# Side-chain changes in a minibinder against a ParA family protein

The target is a ParA family protein from Gammaproteobacteria.

Target sequence: MCVSATVCSKGGVGKTTSTANLGGLLADAGFRVLLIDLDSQPTLSSYYELSQPAPGGVYELLATDLVDLDQIISKTAIPNLDIVVSNDYRNQLQQLLLNAPNGRFRLIGLLDRFSDRYDAILKRI

Starting binder sequence: SRIREKVKRRLNYMKNFLANENPLEEIGPESEKMRRLVIFTYEEAKAIFSEMKSLFDSGKYEEAYKILLSFFEKIREKMRQ

The predicted pose of the binder on its target:
Amino acid sequence: MCVSATVCSKGGVGKTTSTANLGGLLADAGFRVLLIDLDSQPTLSSYYELSQPAPGGVYELLATDLVDLDQIISKTAIPNLDIVVSNDYRNQLQQLLLNAPNGRFRLIGLLDRFSDRYDAILKRI
Amino acid sequence: SRIREKVKRRLNYMKNFLANENPLEEIGPESEKMRRLVIFTYEEAKAIFSEMKSLFDSGKYEEAYKILLSFFEKIREKMRQ
């Protein structure tokens, strides 16, 4: 069974650190954990070293219709801990999601695809 | 040495996680189960951190590791509920 949470930052390094470290603790407990960094500032994405970086990230997850999950999920150096990195460098996702008919529901529809691969999903906004 | 590094890494995770006095401050309402898991994980980490740190600093790495394994088992059991 997959559980998920959305973590909203008021700013500051502490909130990103808490999200990253909760993910690390759950991964160490044996859960398969996915971090999704939806913050335009890629602080969570920089927290862990990536052992297997993917060519894509959150932009491809939300902006494209046919996303290959292996092209957007990076593996961190921490076993059981993966991340979809923040890569909206041109800051286009907010506008794209507002203009698309189902924009803000795209992530919800993709959670079912993640639930077979992950026990916990932590989203940083 | 290998056990030492495993314990050291997790003490660092716990220290950083516990630095947030309100771990639910910005967690949304998407999963009541996740909220309960976060609260439980925070309280369990808070309860054991000082003892694990003291054992680690005294070079008693296997004893600290046993506490860590018990902590992970409690988290796994909580997630099954």

All structures and binding outcomes described here are computed predictions, and none comes from an experiment.

## Contacts around the target's strands

The first mutant has aspartate in place of Glu30, a loop residue that hydrogen-bonds to target Thr6 and pairs with Lys123, and arginine in place of Phe72, which rests on target Asp28 and Ala29 from the third helix. It should bind about as well as the starting design, which remains the current lead. Asp30 keeps both polar links and Arg72 still covers the same target residues, so both replacements probably do the old jobs.

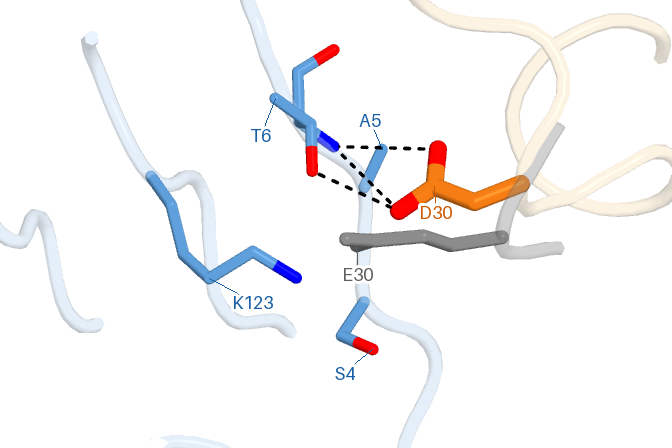
Aspartate in place of Glu30 near target Thr6 and Lys123, with the old side chain gray, the new one orange and target residues blue. The close-ups each come from a single predicted structure, whose polar contacts are dashed; the discussion ignores those that don't recur across predictions.

Next come arginine in place of Met34, which lies against target Val3, Ser4, Ala5 and Leu122 from the second helix, and alanine in place of Met79, which meets target Val3, Phe31 and Asp119 from the third. Their predicted effect is to weaken binding greatly. No reliable pose emerges, but adding charge and removing bulk plausibly spoils the fit to this largely nonpolar patch.

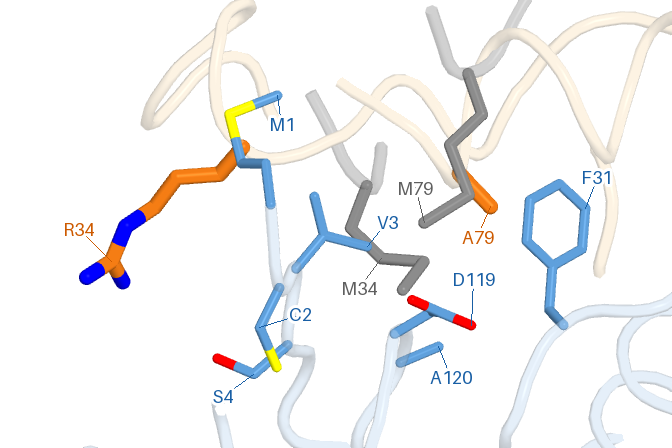
Arginine in place of Met34 and alanine in place of Met79, laid onto the earlier pose near target Val3, Phe31 and Asp119.

Serine in place of Asn16, a first-helix contact of target Asn21, accompanies tryptophan in place of Arg76, which touches target Phe31 and hydrogen-bonds to the Ala29 backbone. The modelled interface is plausibly less stable. The binder's placement is uncertain, so a lost hydrogen bond or serine's shorter reach can only be suspected.

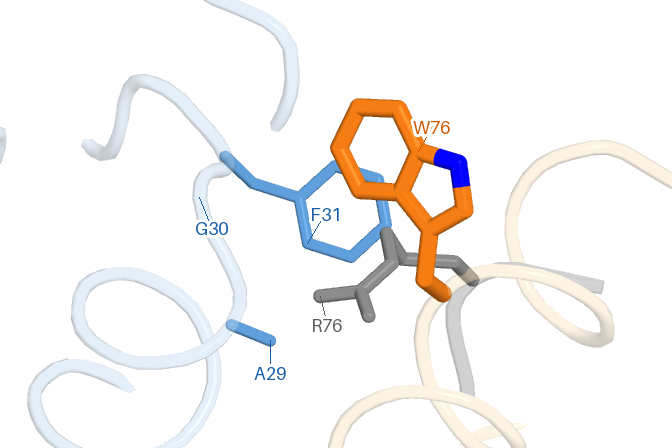
Tryptophan in place of Arg76 beside target Ala29 and Phe31.

Another mutant puts methionine in place of Ser31, which grazes target Val3 and Ser4 from the loop, and leucine in place of Val38, which grazes target Leu22 from the second helix. These changes leave the predicted hold looser than the current lead's. Larger side chains may crowd these sites, although no dependable pose is available to show it.

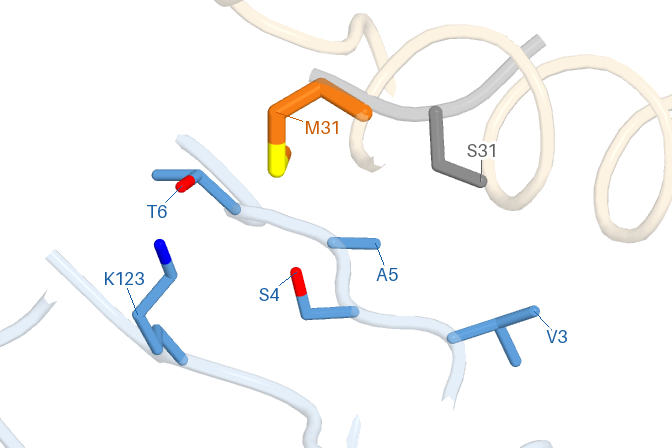
Methionine in place of Ser31 near target Val3, Ser4 and Ala5.

Glutamine in place of Glu30 neutralizes the partner of target Thr6 and Lys123, while leucine in place of Thr41 enlarges a second-helix residue at the edge of target Leu22. In this binder, the pair does not appreciably alter predicted binding. Gln30 makes no lasting contact and Leu41 stays peripheral, which suggests that the salt bridge is dispensable.

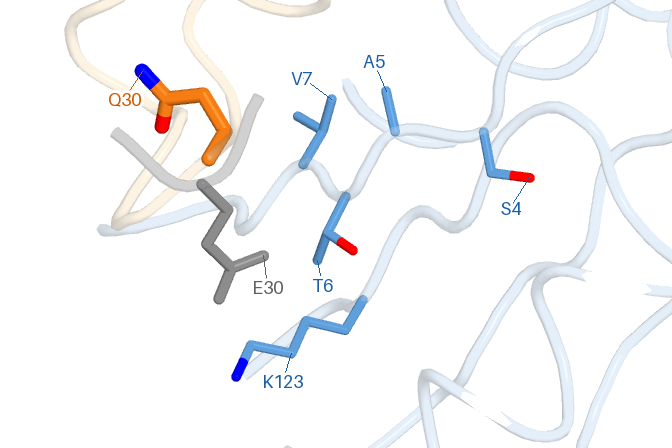
Glutamine in place of Glu30 near target Thr6 and Lys123.

## The binder's loop and neighbouring helices

Still on the starting design, aspartate goes in place of Asn20, a loop residue that brushes target Lys15 and Ser18, and glutamate in place of Leu69, a third-helix residue without a steady partner. The takeaway is that predicted binding improves greatly, and this mutant becomes the current lead.

Asp20 forms a salt bridge with target Lys15 and a hydrogen bond with Ser18. Binder Asn22 gains a backbone hydrogen bond to that lysine, and binder Met14 settles on target Leu25. A carboxylate suits the nearby amine and hydroxyl and may anchor the loop, but its contribution cannot be separated from that of Glu69, which stays off the target.

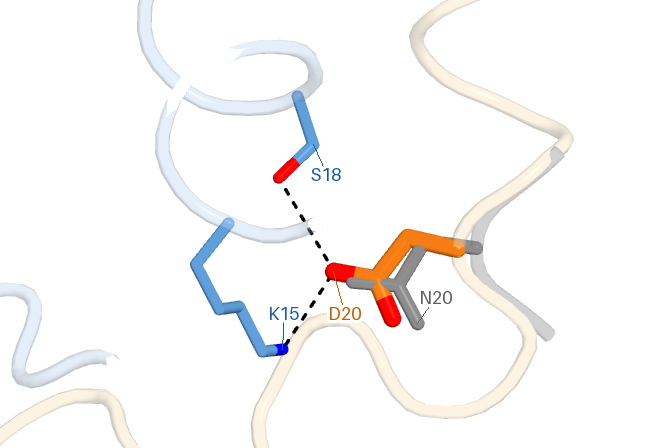
Aspartate in place of Asn20 beside target Lys15 and Ser18.

The new lead receives glutamate in place of Asn16, now against target Thr17 and Asn21, and lysine in place of Met79, against target Val3, Phe31 and Asp119. This mutant should bind less tightly. Glu16 keeps its neighbours, whereas Lys79 gains a salt bridge to target Asp119 and loses Val3. The ion pair may not repay the lost nonpolar packing, though the charge at binder position 16 could also be responsible.

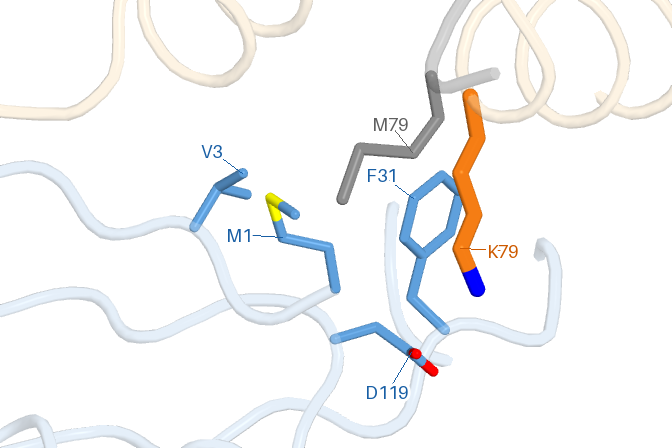
Lysine in place of Met79 among target Val3, Phe31 and Asp119.

Arginine in place of Phe17, which covers target Leu22 and Leu25 from the first helix, is combined with leucine in place of Phe72, over target Asp28 and Ala29. What they do to computed binding is weaken it sharply. Leu72 retains its contacts, but Arg17 only skims target Thr17 and Asn21, the binder shifts, and its Arg9 loses a salt bridge to target Asp28. A charged group is probably a poor substitute for a ring lying on leucines.

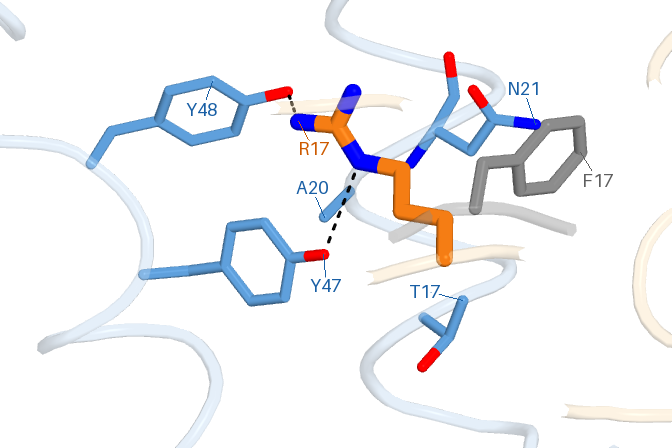
Arginine in place of Phe17 near target Thr17 and Asn21, with the old binder laid onto the new pose.

The second helix then takes isoleucine in place of Leu37, which scarcely reaches target Leu26, and glutamine in place of Glu44, which has no regular contact. The predicted interface is plausibly as stable as before, and the lead is unchanged. Neither new residue engages the target, which probably explains the tolerance.

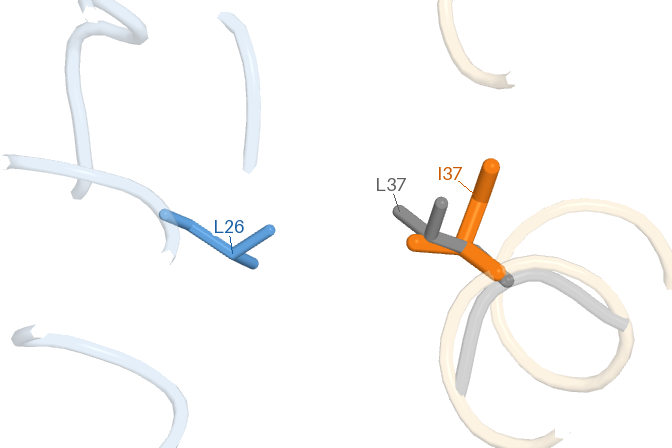
Isoleucine in place of Leu37 near target Leu26.

Glutamine in place of Tyr13 removes a first-helix ring spanning target Asn21, Gly24, Leu25 and Tyr48, and leucine in place of Asp20 removes the partner of target Lys15 and Ser18. Together they leave the modelled hold far looser. Gln13 touches target Leu25 and hydrogen-bonds to Asp28, while Leu20 merely leans on target Ser18. Binder Met14, Asn16 and Phe17 also lose contacts, suggesting that the first helix sits less well.

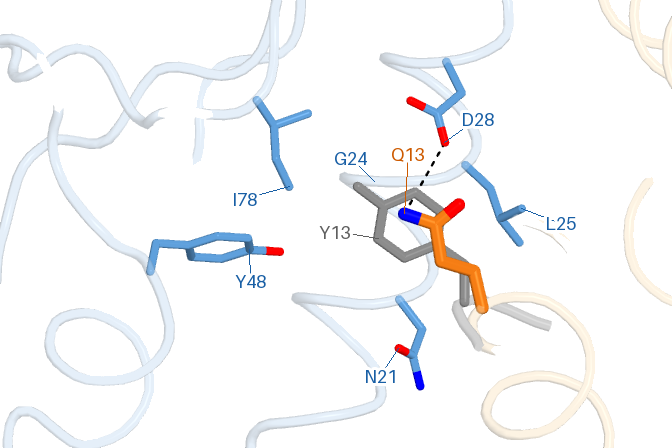
Glutamine in place of Tyr13 among target Asn21, Leu25, Asp28 and Tyr48.

## The target's helical face and adjoining strand

Asparagine in place of Arg10, a first-helix residue salt-bridged to target Asp28, is paired with glutamate in place of Ile39, a second-helix residue with no stable contact. In this binder, the changes boost predicted binding, and both pass into the current lead. Asn10 hydrogen-bonds to target Asp28 and also meets Leu25, while binder Lys6 now reaches that aspartate. The shorter side chain may allow a closer fit, although Glu39 could contribute without touching the target.

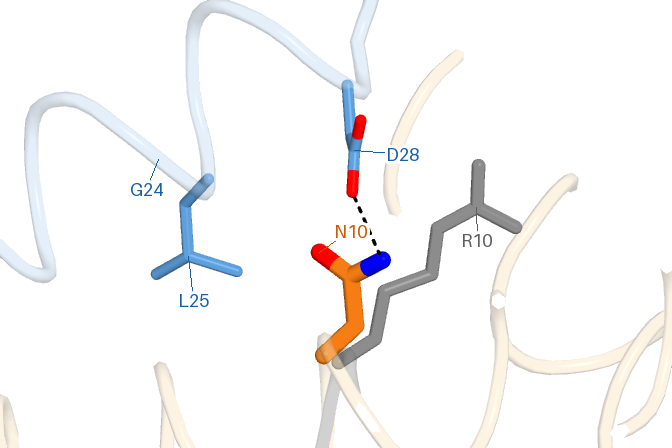
Asparagine in place of Arg10 beside target Leu25 and Asp28.

Isoleucine in place of Leu37, at the fringe of target Leu26, returns with lysine in place of Ala47, a second-helix residue outside the interface. The upshot is that computed binding holds about steady, so neither change is kept. Neither side chain finds a lasting partner, again suggesting peripheral positions.

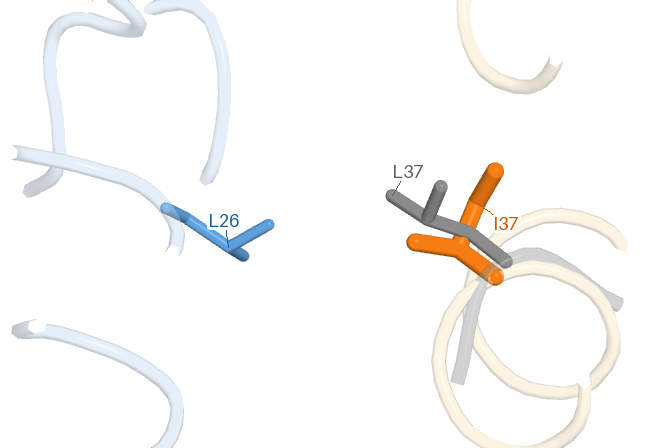
Isoleucine in place of Leu37, shown with target Leu26.

The loop next receives serine in place of Asp20, which bonds to target Lys15 and Ser18, and aspartate in place of Glu30, which engages target Ala5, Thr6 and Lys123. This mutant should bind about as well as the current lead, which is retained. Ser20 loses its grip, whereas Asp30 adds hydrogen bonds to target Ser4 and the Ala5 backbone, and the packing around target Leu22 and Leu25 rearranges. Either these gains offset the loss, or Asp20 matters less than its contacts imply.

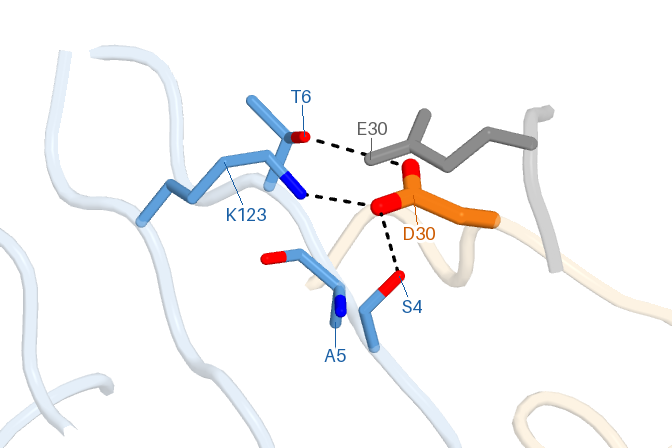
Aspartate in place of Glu30 alongside target Ser4, Ala5, Thr6 and Lys123.

Arginine in place of Asn10, which contacts target Leu25 and Asp28, restores the original residue, together with threonine in place of Asn12, which lightly touches target Asn21. The expected effect on binding is to weaken it. Arg10 regains its salt bridge but misses target Leu25, and binder Lys6 leaves target Asp28. Because Thr12 stays marginal and Glu39 is still present, the result supports a preference for Asn10 without isolating it.

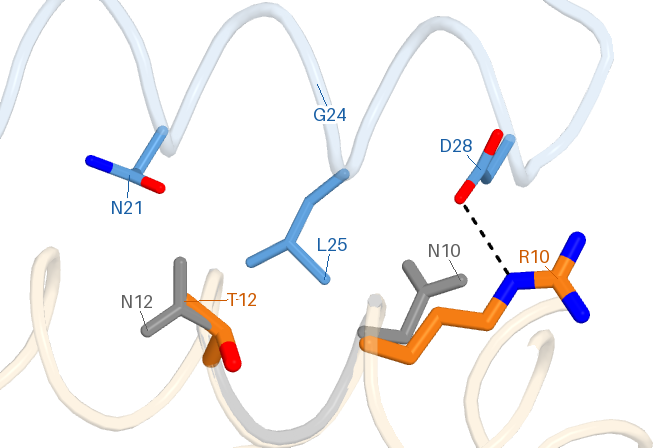
Arginine in place of Asn10 and threonine in place of Asn12 near target Asn21, Leu25 and Asp28.

Valine in place of Tyr13, the ring over target Asn21, Gly24, Leu25 and Tyr48, comes with methionine in place of Glu26, a loop residue bonded to target Cys8 and Ser9. The computed interface is plausibly less stable. Val13 no longer reaches target Gly24 or Tyr48. Met26 keeps the backbone bond to target Cys8 and finds new packing, but loses target Ser9. As with glutamine at binder position 13, a smaller residue may be unable to replace the broad ring.

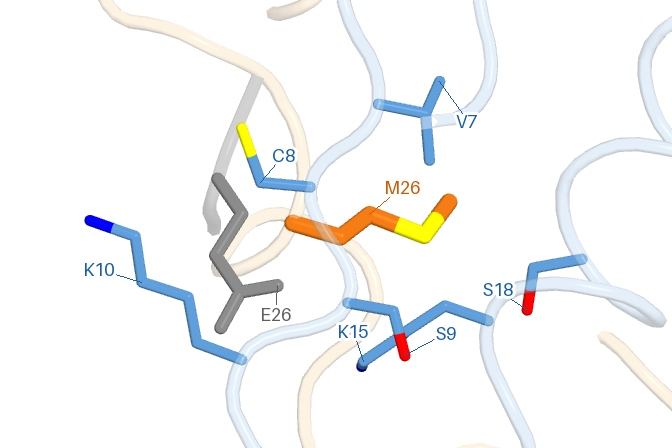
Methionine in place of Glu26 near target Val7, Cys8, Ser9 and Lys15.

Leucine in place of Asn16, which touches target Thr17 and now hydrogen-bonds to Asn21, is joined by tyrosine in place of Phe72, over target Asp28 and Ala29. The pair leaves the predicted hold looser. Both keep their neighbours, but Leu16 cannot make the hydrogen bond, and binder Met14 and Phe17 lose contact with target Leu25 and Leu22, respectively. The small amide may help seat the first helix, though an effect of Tyr72 cannot be excluded.

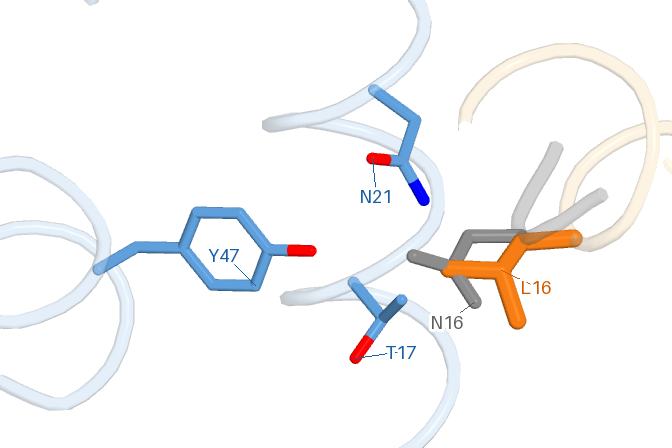
Leucine in place of Asn16 beside target Thr17 and Asn21.

## The whole interface

The best design carries asparagine in place of Arg10, aspartate in place of Asn20, and glutamate in place of both Ile39 and Leu69. It is predicted to bind far better than the starting design, with a confidently modelled interface.

Final binder sequence: SRIREKVKRNLNYMKNFLADENPLEEIGPESEKMRRLVEFTYEEAKAIFSEMKSLFDSGKYEEAYKILESFFEKIREKMRQ

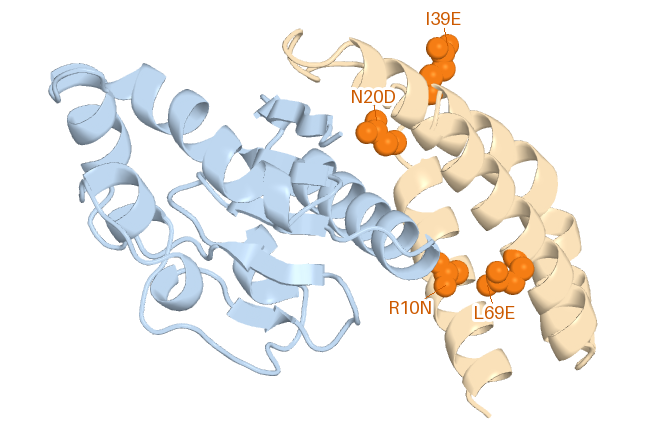
The final complex, with the target pale blue, the binder pale orange and side chains that differ from the start as orange spheres.

The predictions favor a first helix with aromatic residues at positions 13 and 17 over the surface around target Leu25, flanked by short amides at positions 10 and 16 that hydrogen-bond to target Asp28 and Asn21. In the loop, they favor a small polar residue at position 20, with aspartate able to engage target Lys15 and Ser18, and backbone pairing of binder Glu26 and Gly28 with target Cys8 and Thr6. Nonpolar side chains such as binder Met34 and Met79 suit the patch around target Val3, with binder Phe72 and Arg76 covering target Ala29. Binder positions 30, 37, 41, 44 and 47 tolerate the replacements tried.

Since every mutant carries paired changes, these preferences remain inferences. The predictions argue against shrinking the ring at binder position 13, placing charge at positions 17, 34 or 79, and giving up close packing for the sake of a salt bridge.